# Mutational analysis of a minibinder against the B3 domain-containing protein At1g16640

The target was the B3 domain-containing protein At1g16640 from Arabidopsis thaliana.

Target sequence: MADTGEVQFMKPFISEKSSKSLEIPLGFNEYFPAPFPITVDLLDYSGRSWTVRMKKRGEKVFLTVGWENFVKDNNLEDGKYLQFIYDRDRTFYVIIYGHNMCSEYRDFPQVAVEVDDYENGEEEEDGDDQDKHQ

Starting binder sequence: MKEEIKKLIKKAREYLKNTKMNEETMKIVRQKYLAPLMEKLLNYDMKLAMKMFFKHRDAFFGYDIKKGKKLSPEEFKKKAEEFLKDLEEALN

The two are predicted to dock like this:
């Protein structure tokens, strides 16, 4: 009974552009709260987290201080894609997809961004199996 | 911005047409054409970009995600061309 869907985007890692900072897609800016968060936490599903600064430069928003640590700690390289799932507050959950399919794609969640209406909020799932990991 | 995306689509289609697909050239298509296209499209129209990405994931990853198998060169070429055609139509 979530009345809001998760807001998310996918982005290729392009080392020439994103090794030191990551540009947030411009159309994503409307989902940031007021006041604009100065920092956000990047969280992976293994429980690691990175605090990174968000900074506006004109209309563009970038992940800046702290992003490079995320890149290093996750060995990001060309050919990988990043999925950012935003909680509308201060947390992005980040999933990293490599160029090999195995562990990173095995249970690639069916993203609620379906063909018809992007980000229509039915990202799935979470009501499904209750037992959270435990 | 739209024109840059259309130019890159044209270059990608030309490369696919004129180049034999193998592991090396598939990597070139994914990293030098599809990824930059996705990056530019995200900045132009994020909702369209996400639609195209999830619809055409297999091309972006070089993988049949449902089956957990790498795409053959022939399968990859077909899926990459399908993405480029679909995107071109969406931009008209």
């Amino acid at each position: 009974m979530a009345d809001t869907g998760e807001v998310q985007f996918m982005k290729p890692f392009i080392s020439e552009k994103s090794s030191k900072s990551l540009e947030i897609p411009l159309g994503f800016n409307e989902y940031f709260p007021a006041p604009f968060p100065i920092t956000v936490d990047l969280l992976d599903y293994s429980g690691r987290s990175w605090t990174v600064r968000m900074k506006k430069r004109g209309e563009k928003v970038f992940l800046t201080v702290g992003w490079e640590n995320f890149v290093k700690d996750n060995n990001l390289e060309d050919g990988k894609y990043l999925q950012f799932i935003y909680d509308r507050d201060r947390t992005f959950y980040v999933i990293i997809y490599g160029h090999n399919m195995c562990s990173e794609y095995r249970d690639f969640p069916q993203v609620a961004v379906e063909v018809d209406d992007y980000e229509n909020g039915e990202e799935e799932e979470d009501g499904d199996d209750q037992d959270k990991h435990q | 911005m739209k024109e840059e995306i259309k130019k890159l689509i044209k270059k990608a289609r030309e490369y696919l047409k004129n180049t034999k697909m193998n592991e090396e050239t598939m990597k070139i298509v994914r990293q030098k054409y599809l990824a930059p296209l996705m990056e530019k499209l995200l900045n132009y129209d994020m909702k369209l970009a996400m639609k195209m990405f999830f619809k055409h994931r297999d091309a972006f990853f070089g993988y049949d995600i449902k089956k957990g198998k790498k795409l053959s060169p022939e399968e990859f070429k077909k899926k990459a061309e399908e993405f480029l055609k679909d995107l071109e139509e969406a931009l008209n």

All structures and binding outcomes described here were computational predictions, and none was measured experimentally.

## 1. M46P/I65V

The double mutation M46P/I65V ranked far worse than the starting design, which remained the template. Binder Met46, in helix 3, had rested against target Pro25, Gly27 and Phe28, and loop residue Ile65 against target Met101 and Tyr105. The variant could not be placed reliably on the target. Proline may have disturbed the helix and removed useful packing, although its effect was not isolated.

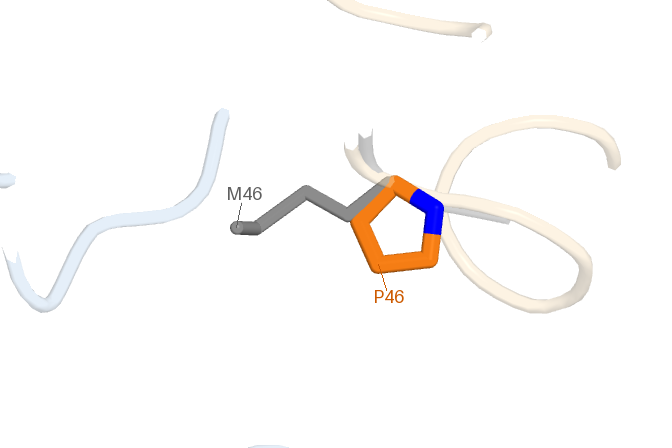
Close-up of M46P with the old binder laid onto the new pose, in the colours used for all close-ups: old side chain gray, new side chain orange and any target residues blue. Dashes in these pictures mark polar contacts in a single prediction; only those that persist from model to model count as bonds in the text.

## 2. M46V/Y63F

M46V/Y63F was far inferior by the score and was discarded. No dependable binding mode emerged. Valine shortened the binder side chain facing target Pro25, Gly27 and Phe28, while phenylalanine removed the hydroxyl of Tyr63, a loop residue lying against target Met101. Either change could have contributed.

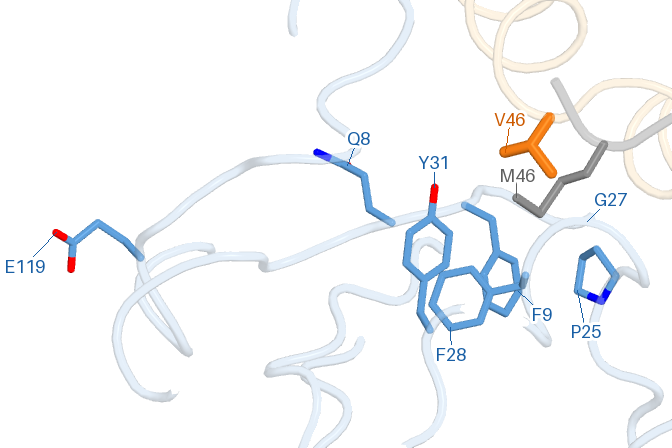
M46V with target Phe9, Pro25, Gly27 and Phe28.

## 3. E39D/K69R

E39D/K69R ranked far better and became the template. In helix 2, binder Glu39 had formed a salt bridge with target Lys11 but sat near the like-charged Glu23. The shorter Asp39 avoided that neighbour, paired with both Lys11 and Lys17 of the target, and still touched Ile14. Binder loop position 69 made no stable contact before or after. Relief of charge repulsion was a plausible explanation, although the mutations were not separated and the binder also moved.

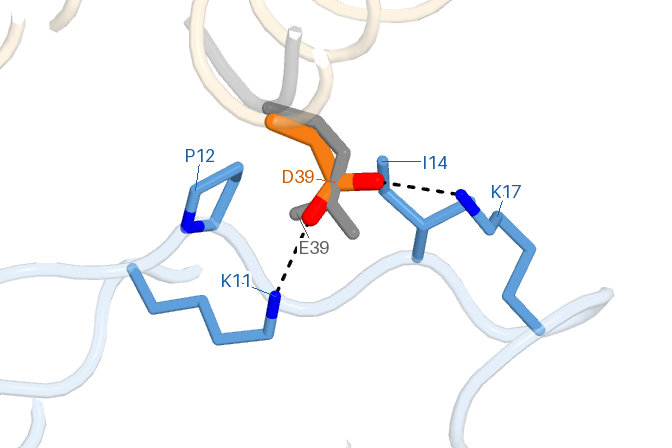
E39D with target Lys11, Pro12, Ile14 and Lys17.

## 4. R13Q/Q31V

With R13Q/Q31V the ranking hardly changed, and the template was kept. Binder position 13, in helix 1, had no persistent partner in either form. In helix 2, Val31 still touched target Asp78 but lost the glutamine's hydrogen bond to that residue's backbone and its contact with Gly79. These interactions appeared dispensable, or were offset as the pose shifted.

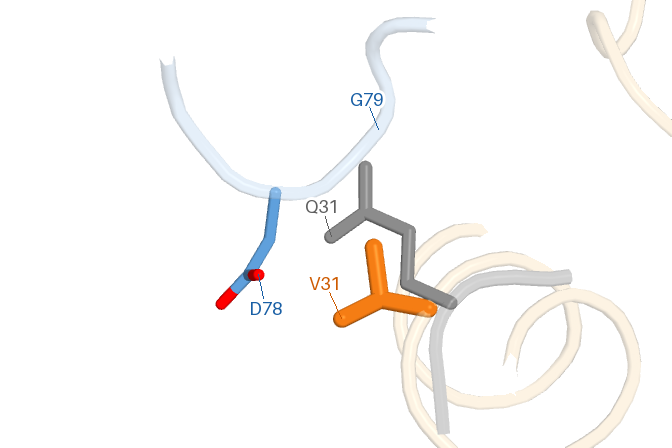
Q31V beside target Asp78 and Gly79.

## 5. L42V/N43D

L42V/N43D was superior by the score and was carried forward. In helix 2, binder Leu42 had lain against target Lys11 and Pro25, whereas the smaller Val42 met Met10 and Pro25. Binder Asn43 had only grazed the target, but Asp43 made a hydrogen bond to the backbone of target Leu26. As the pose adjusted, binder Met38 reached target Tyr81. The gain may have reflected the new polar anchor, the repacking or both.

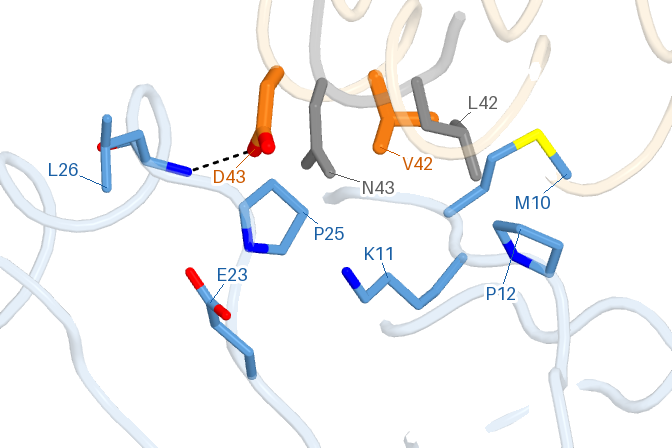
L42V/N43D with target Met10, Lys11, Pro25 and Leu26.

## 6. Y63F/I65V

The loop mutations Y63F/I65V ranked worse than the new template and were dropped. Binder Tyr63 had leaned on target His99, which Phe63 scarcely reached. Val65 gained a contact with target Met101, and salt bridges appeared elsewhere, so the contacts did not clearly explain the decline.

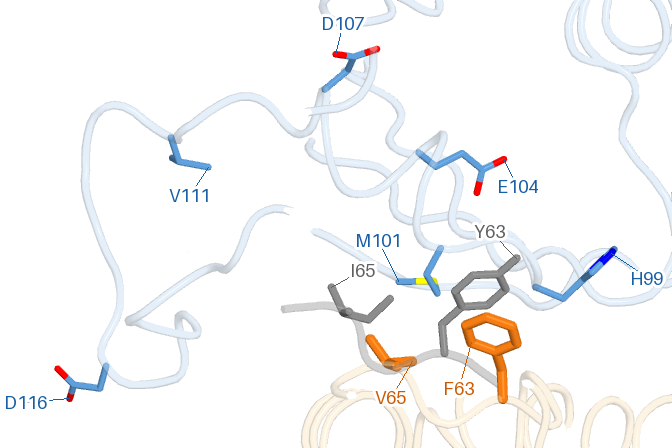
Y63F/I65V with nearby target residues, including His99 and Met101.

## 7. F54K/K55R

F54K/K55R proved inferior by the score, leaving the template in place. In helix 3, binder Phe54 had packed against target Tyr97. Lys54 instead met target Tyr118 and formed hydrogen bonds with Asn120 and the Glu119 backbone, while binder Arg55 only brushed target Asp116. Binder Phe53 also lost target Tyr97, suggesting that the polar contacts did not repay the lost aromatic packing in this pairing.

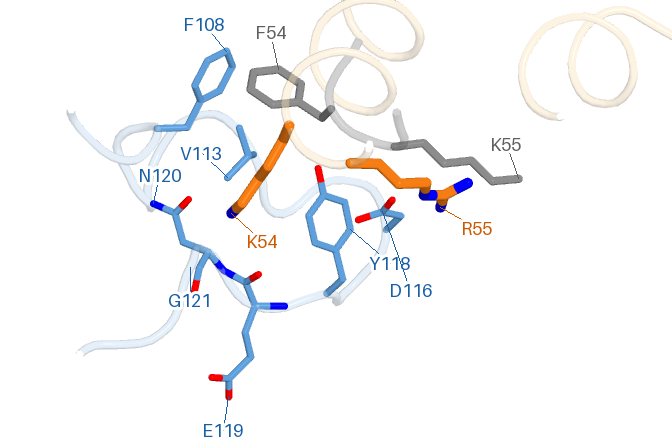
F54K/K55R with target Asp116, Tyr118, Glu119 and Asn120.

## 8. P36M/D58R

P36M/D58R ranked about level with the template and was not retained. Binder Pro36, in helix 2, had skimmed target Ile14, whereas Met36 lay against Lys17. In helix 3, Arg58 replaced an unengaged aspartate and formed salt bridges with target Glu123 and Glu125. Charge pairing with this acidic tail brought no evident advantage.

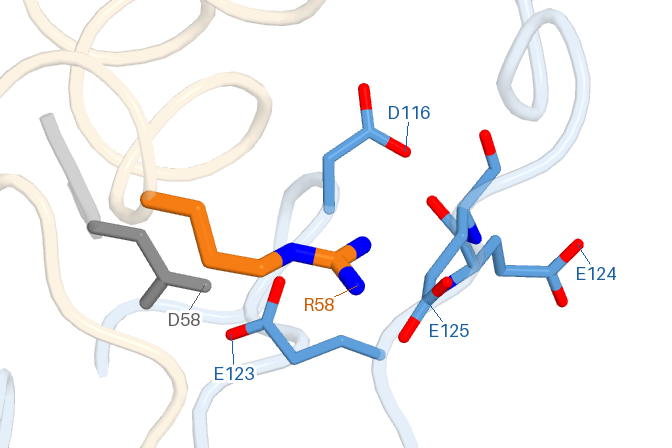
D58R with target Asp116, Glu123, Glu124 and Glu125.

## 9. M38I/Y63F

By the score, M38I/Y63F was comparable to the template, which stood. In helix 2, binder Ile38 preserved the methionine's contacts with target Pro12 and Tyr81 and added Met10. The binder's ring at position 63 moved from target His99 to Cys102. Position 38 seemed to accept either hydrophobic side chain.

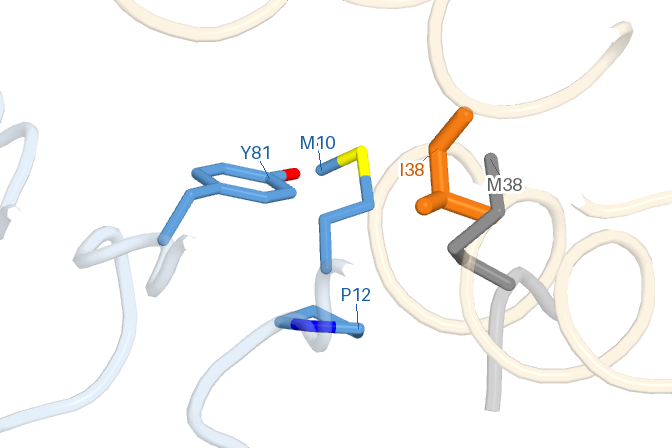
M38I among target Met10, Pro12 and Tyr81.

## 10. P36L/K55H

P36L/K55H made little difference to the ranking and was set aside. Binder Leu36, like the proline, made only glancing contact near target Ile14, and position 55 remained without a regular partner. Both sites appeared peripheral to the interface.

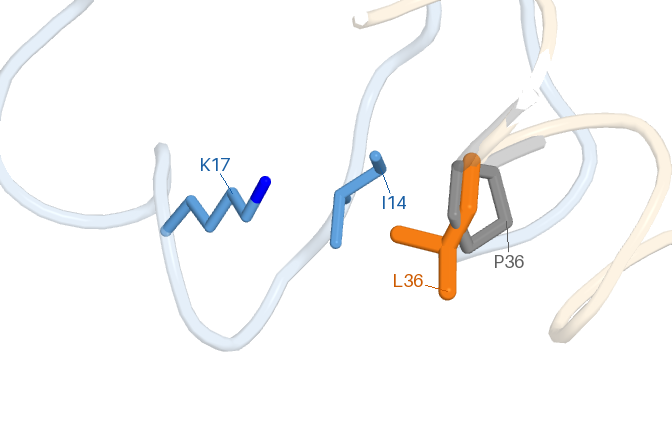
P36L near target Ile14 and Lys17.

## 11. I65Y/G68Y

I65Y/G68Y ranked neither better nor worse, so the template was unchanged. These binder loop positions had been largely free of the target. Both tyrosines reached target Cys102, and Tyr65 also met target Met101. However, binder Met38 and Tyr63 lost target Pro12 and His99, respectively, which may have cancelled any benefit.

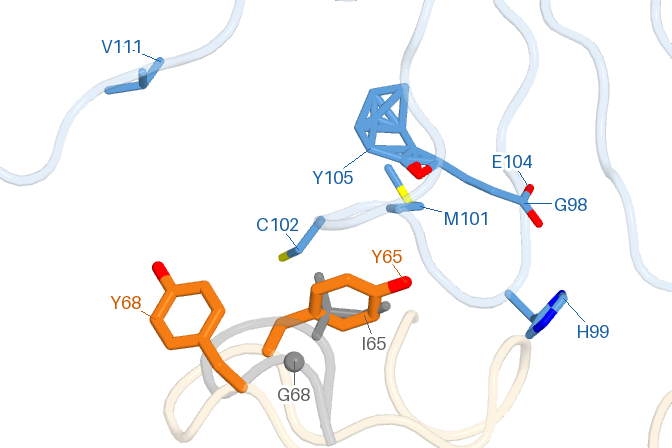
I65Y/G68Y with target His99, Met101, Cys102 and Tyr105.

## 12. A49N

The single mutation A49N was slightly superior by the score and entered the template. In helix 3, binder Ala49 had hardly reached target Met10, whereas the longer Asn49 rested against it. In the shifted pose, binder Met46 exchanged target Met10 for Gly27 and Phe28, and binder Ala35 regained target Pro12. The small gain probably came from filling space beside Met10 or from this resettling.

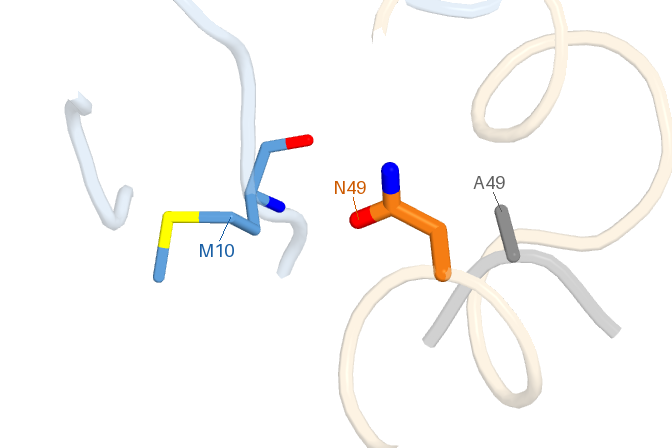
A49N beside target Met10.

## 13. M46V/R57W

M46V/R57W ranked about the same as the updated template and was not adopted. Binder Val46 kept target Phe9 but gave up Pro25, Gly27 and Phe28. Further along helix 3, Trp57 engaged target Tyr97 and Phe108, where arginine had only skirted Met101. In contrast to step 2, valine was tolerated, perhaps because the tryptophan or the mutations adopted since then compensated.

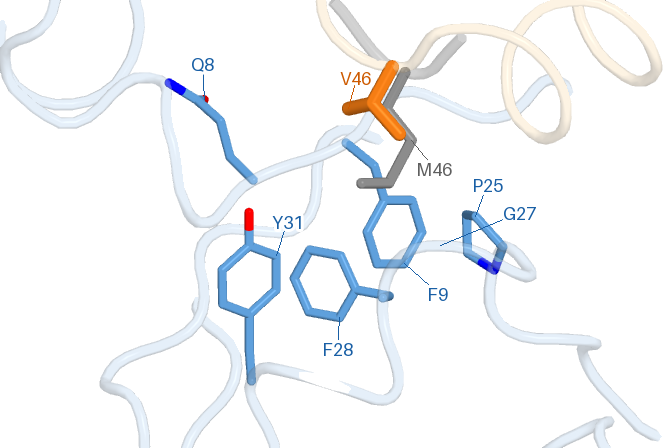
M46V with target Gln8, Phe9, Pro25, Gly27, Phe28 and Tyr31.

## 14. M50Y/K51Y

The score barely distinguished M50Y/K51Y from the template, which was retained. In helix 3, binder Tyr50 maintained the methionine's contacts with target Gln8 and Met10 but lost Phe9. Binder position 51 had no lasting contact as either residue. An aromatic ring thus seemed to fit at position 50 without offering an advantage.

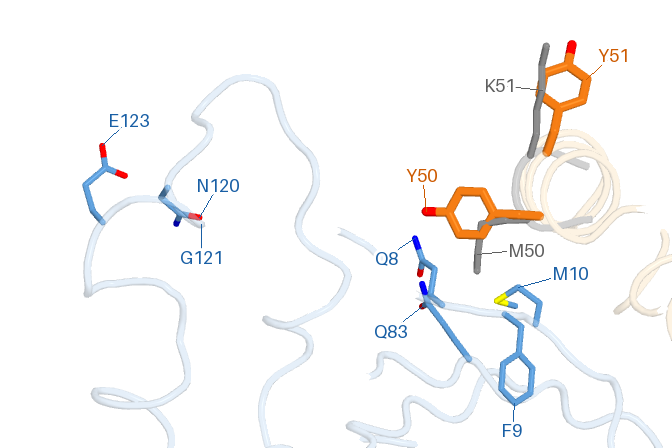
M50Y/K51Y with target Gln8, Phe9, Met10 and Gln83.

## 15. V42E

V42E ranked far worse and was rejected. Binder Val42 had sat against target Pro25, and with glutamate there the complex could no longer be modelled with confidence. The likely cause was the cost of pressing a charged group against a nonpolar surface, which had accommodated both leucine and valine.

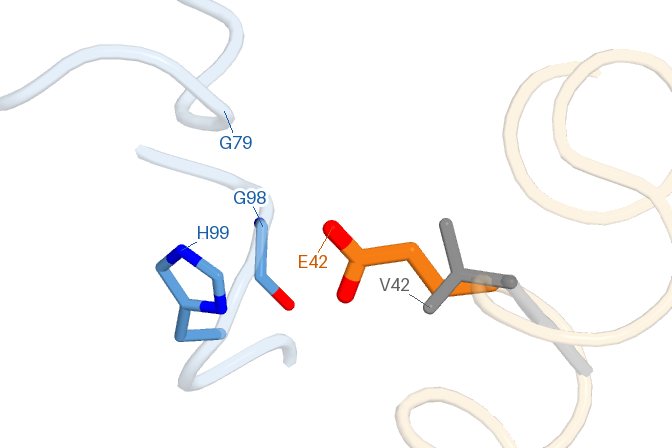
V42E, with the old binder laid onto the new pose, and target Gly79, Gly98 and His99.

## 16. R57Q/Y63L

R57Q/Y63L was roughly equivalent by the score and was not carried forward. Binder position 57 traded a marginal contact with target Met101 for one with Tyr97. Binder Leu63, like the tyrosine, stayed at the fringe of target His99. Neither original side chain appeared essential in this template.

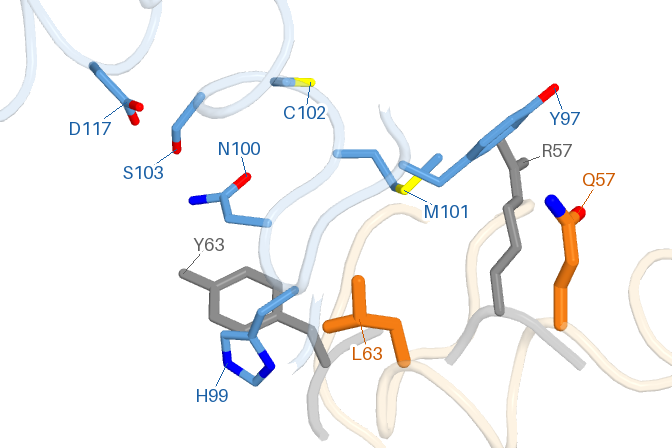
R57Q/Y63L with target Tyr97, His99, Asn100 and Met101.

## 17. D39Y/I65A

D39Y/I65A ranked alongside the template without replacing it. Binder Tyr39 lost the salt bridges to target Lys11 and Lys17 but lay against both lysines, Pro12 and Ile14. Binder position 65 moved from target Met101 to Tyr105, forming a hydrogen bond through its own backbone. The salt bridges therefore seemed replaceable, consistent with step 3 having mainly relieved repulsion, although Ala65 may have compensated.

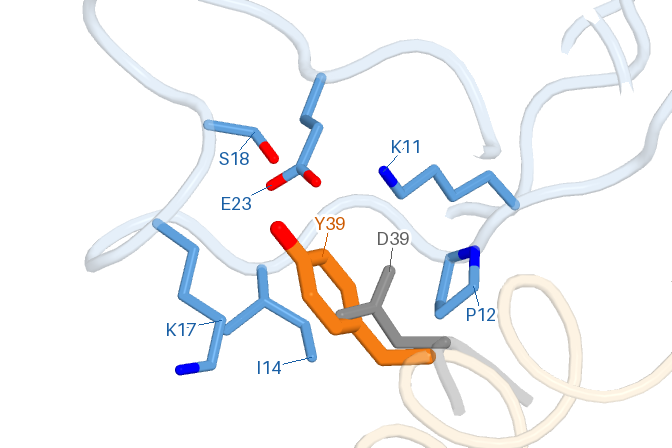
D39Y with target Lys11, Pro12, Ile14, Lys17 and Glu23.

## 18. Q31Y/I65T

Q31Y/I65T was neither superior nor inferior by the score, and the template stayed. Binder Tyr31 kept target Asp78 and added Gly79. Binder Thr65 left target Met101 for Ala112 and Val115, making main-chain hydrogen bonds with Ala112 and Val113. The loop seemed able to change partners with little consequence.

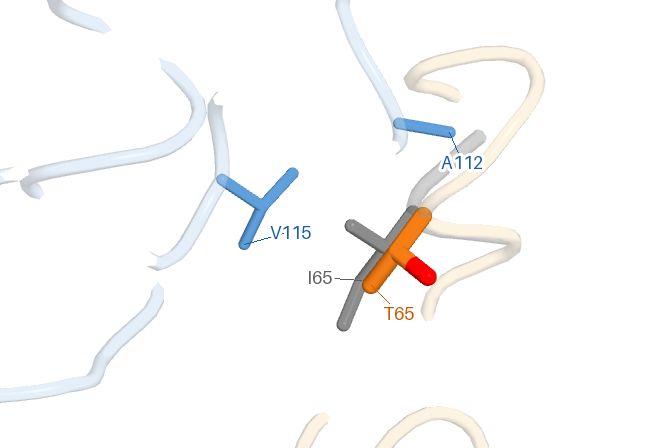
I65T, with the old binder laid onto the new pose, and target Ala112 and Val115.

## 19. F54K/R57Y

F54K/R57Y left the ranking essentially unchanged and was not kept. Binder Phe54 had covered target Met10 and Tyr97, whereas Lys54 formed a salt bridge with Asp117 and a hydrogen bond to the Val115 backbone. Binder Tyr57 lay against target Val111 and Val115 and bonded to the Val111 backbone. These additions may have offset the loss of phenylalanine, which would account for the difference from step 7.

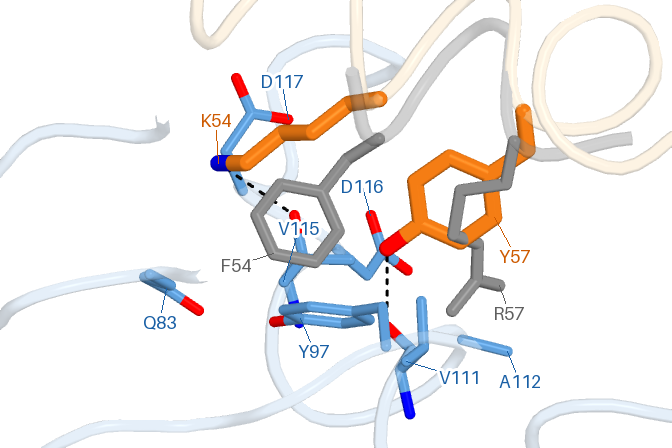
F54K/R57Y with target Tyr97, Val111, Val115 and Asp117.

## Final design and preferences of the target

The best design was the template from step 12, carrying E39D/L42V/N43D/A49N/K69R. It ranked far better than the starting design, and its interface was predicted with confidence.

Final binder sequence: MKEEIKKLIKKAREYLKNTKMNEETMKIVRQKYLAPLMDKLVDYDMKLNMKMFFKHRDAFFGYDIKKGRKLSPEEFKKKAEEFLKDLEEALN

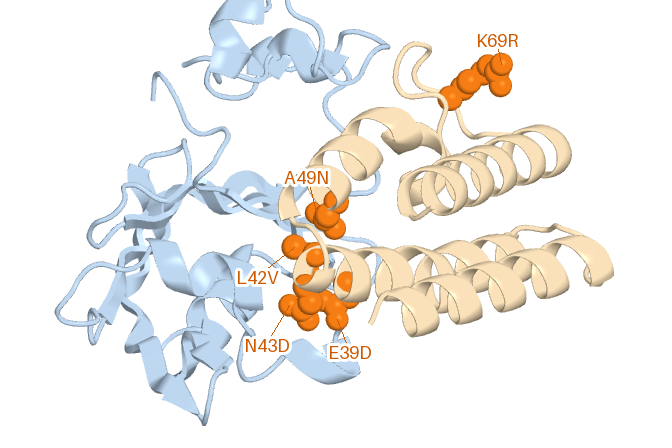
The whole final complex, with the target pale blue, the binder pale orange and the side chains that differ from the start shown as orange spheres.

The predictions favored a largely hydrophobic face on binder helix 3. Met46 covered target Phe9, Pro25, Gly27 and Phe28, while binder Asn49 and Met50 met target Met10, with asparagine slightly preferred over alanine at position 49. Binder Phe53, Phe54, Phe60 and Phe61 together covered target Met10, Tyr81 and Tyr97, although only Phe54 among them was varied.

On binder helix 2, the favored pattern was a hydrophobic residue at position 38, a compact nonpolar residue at 42 against target Pro25, and a hydrogen-bond acceptor at 43 for the backbone of target Leu26. Binder position 39 suited a side chain that engaged target Lys11 and Lys17 without bringing negative charge near Glu23. Aspartate did so, and tyrosine was comparable in a double mutant.

The clearest feature to avoid was a negative charge at binder position 42. Replacing Met46 with proline or valine, or Phe54 with lysine, carried risk, as did the loop pair Y63F/I65V, although all of this evidence came from paired mutations. Additional contacts with the target's acidic tail brought no gain in predicted binding.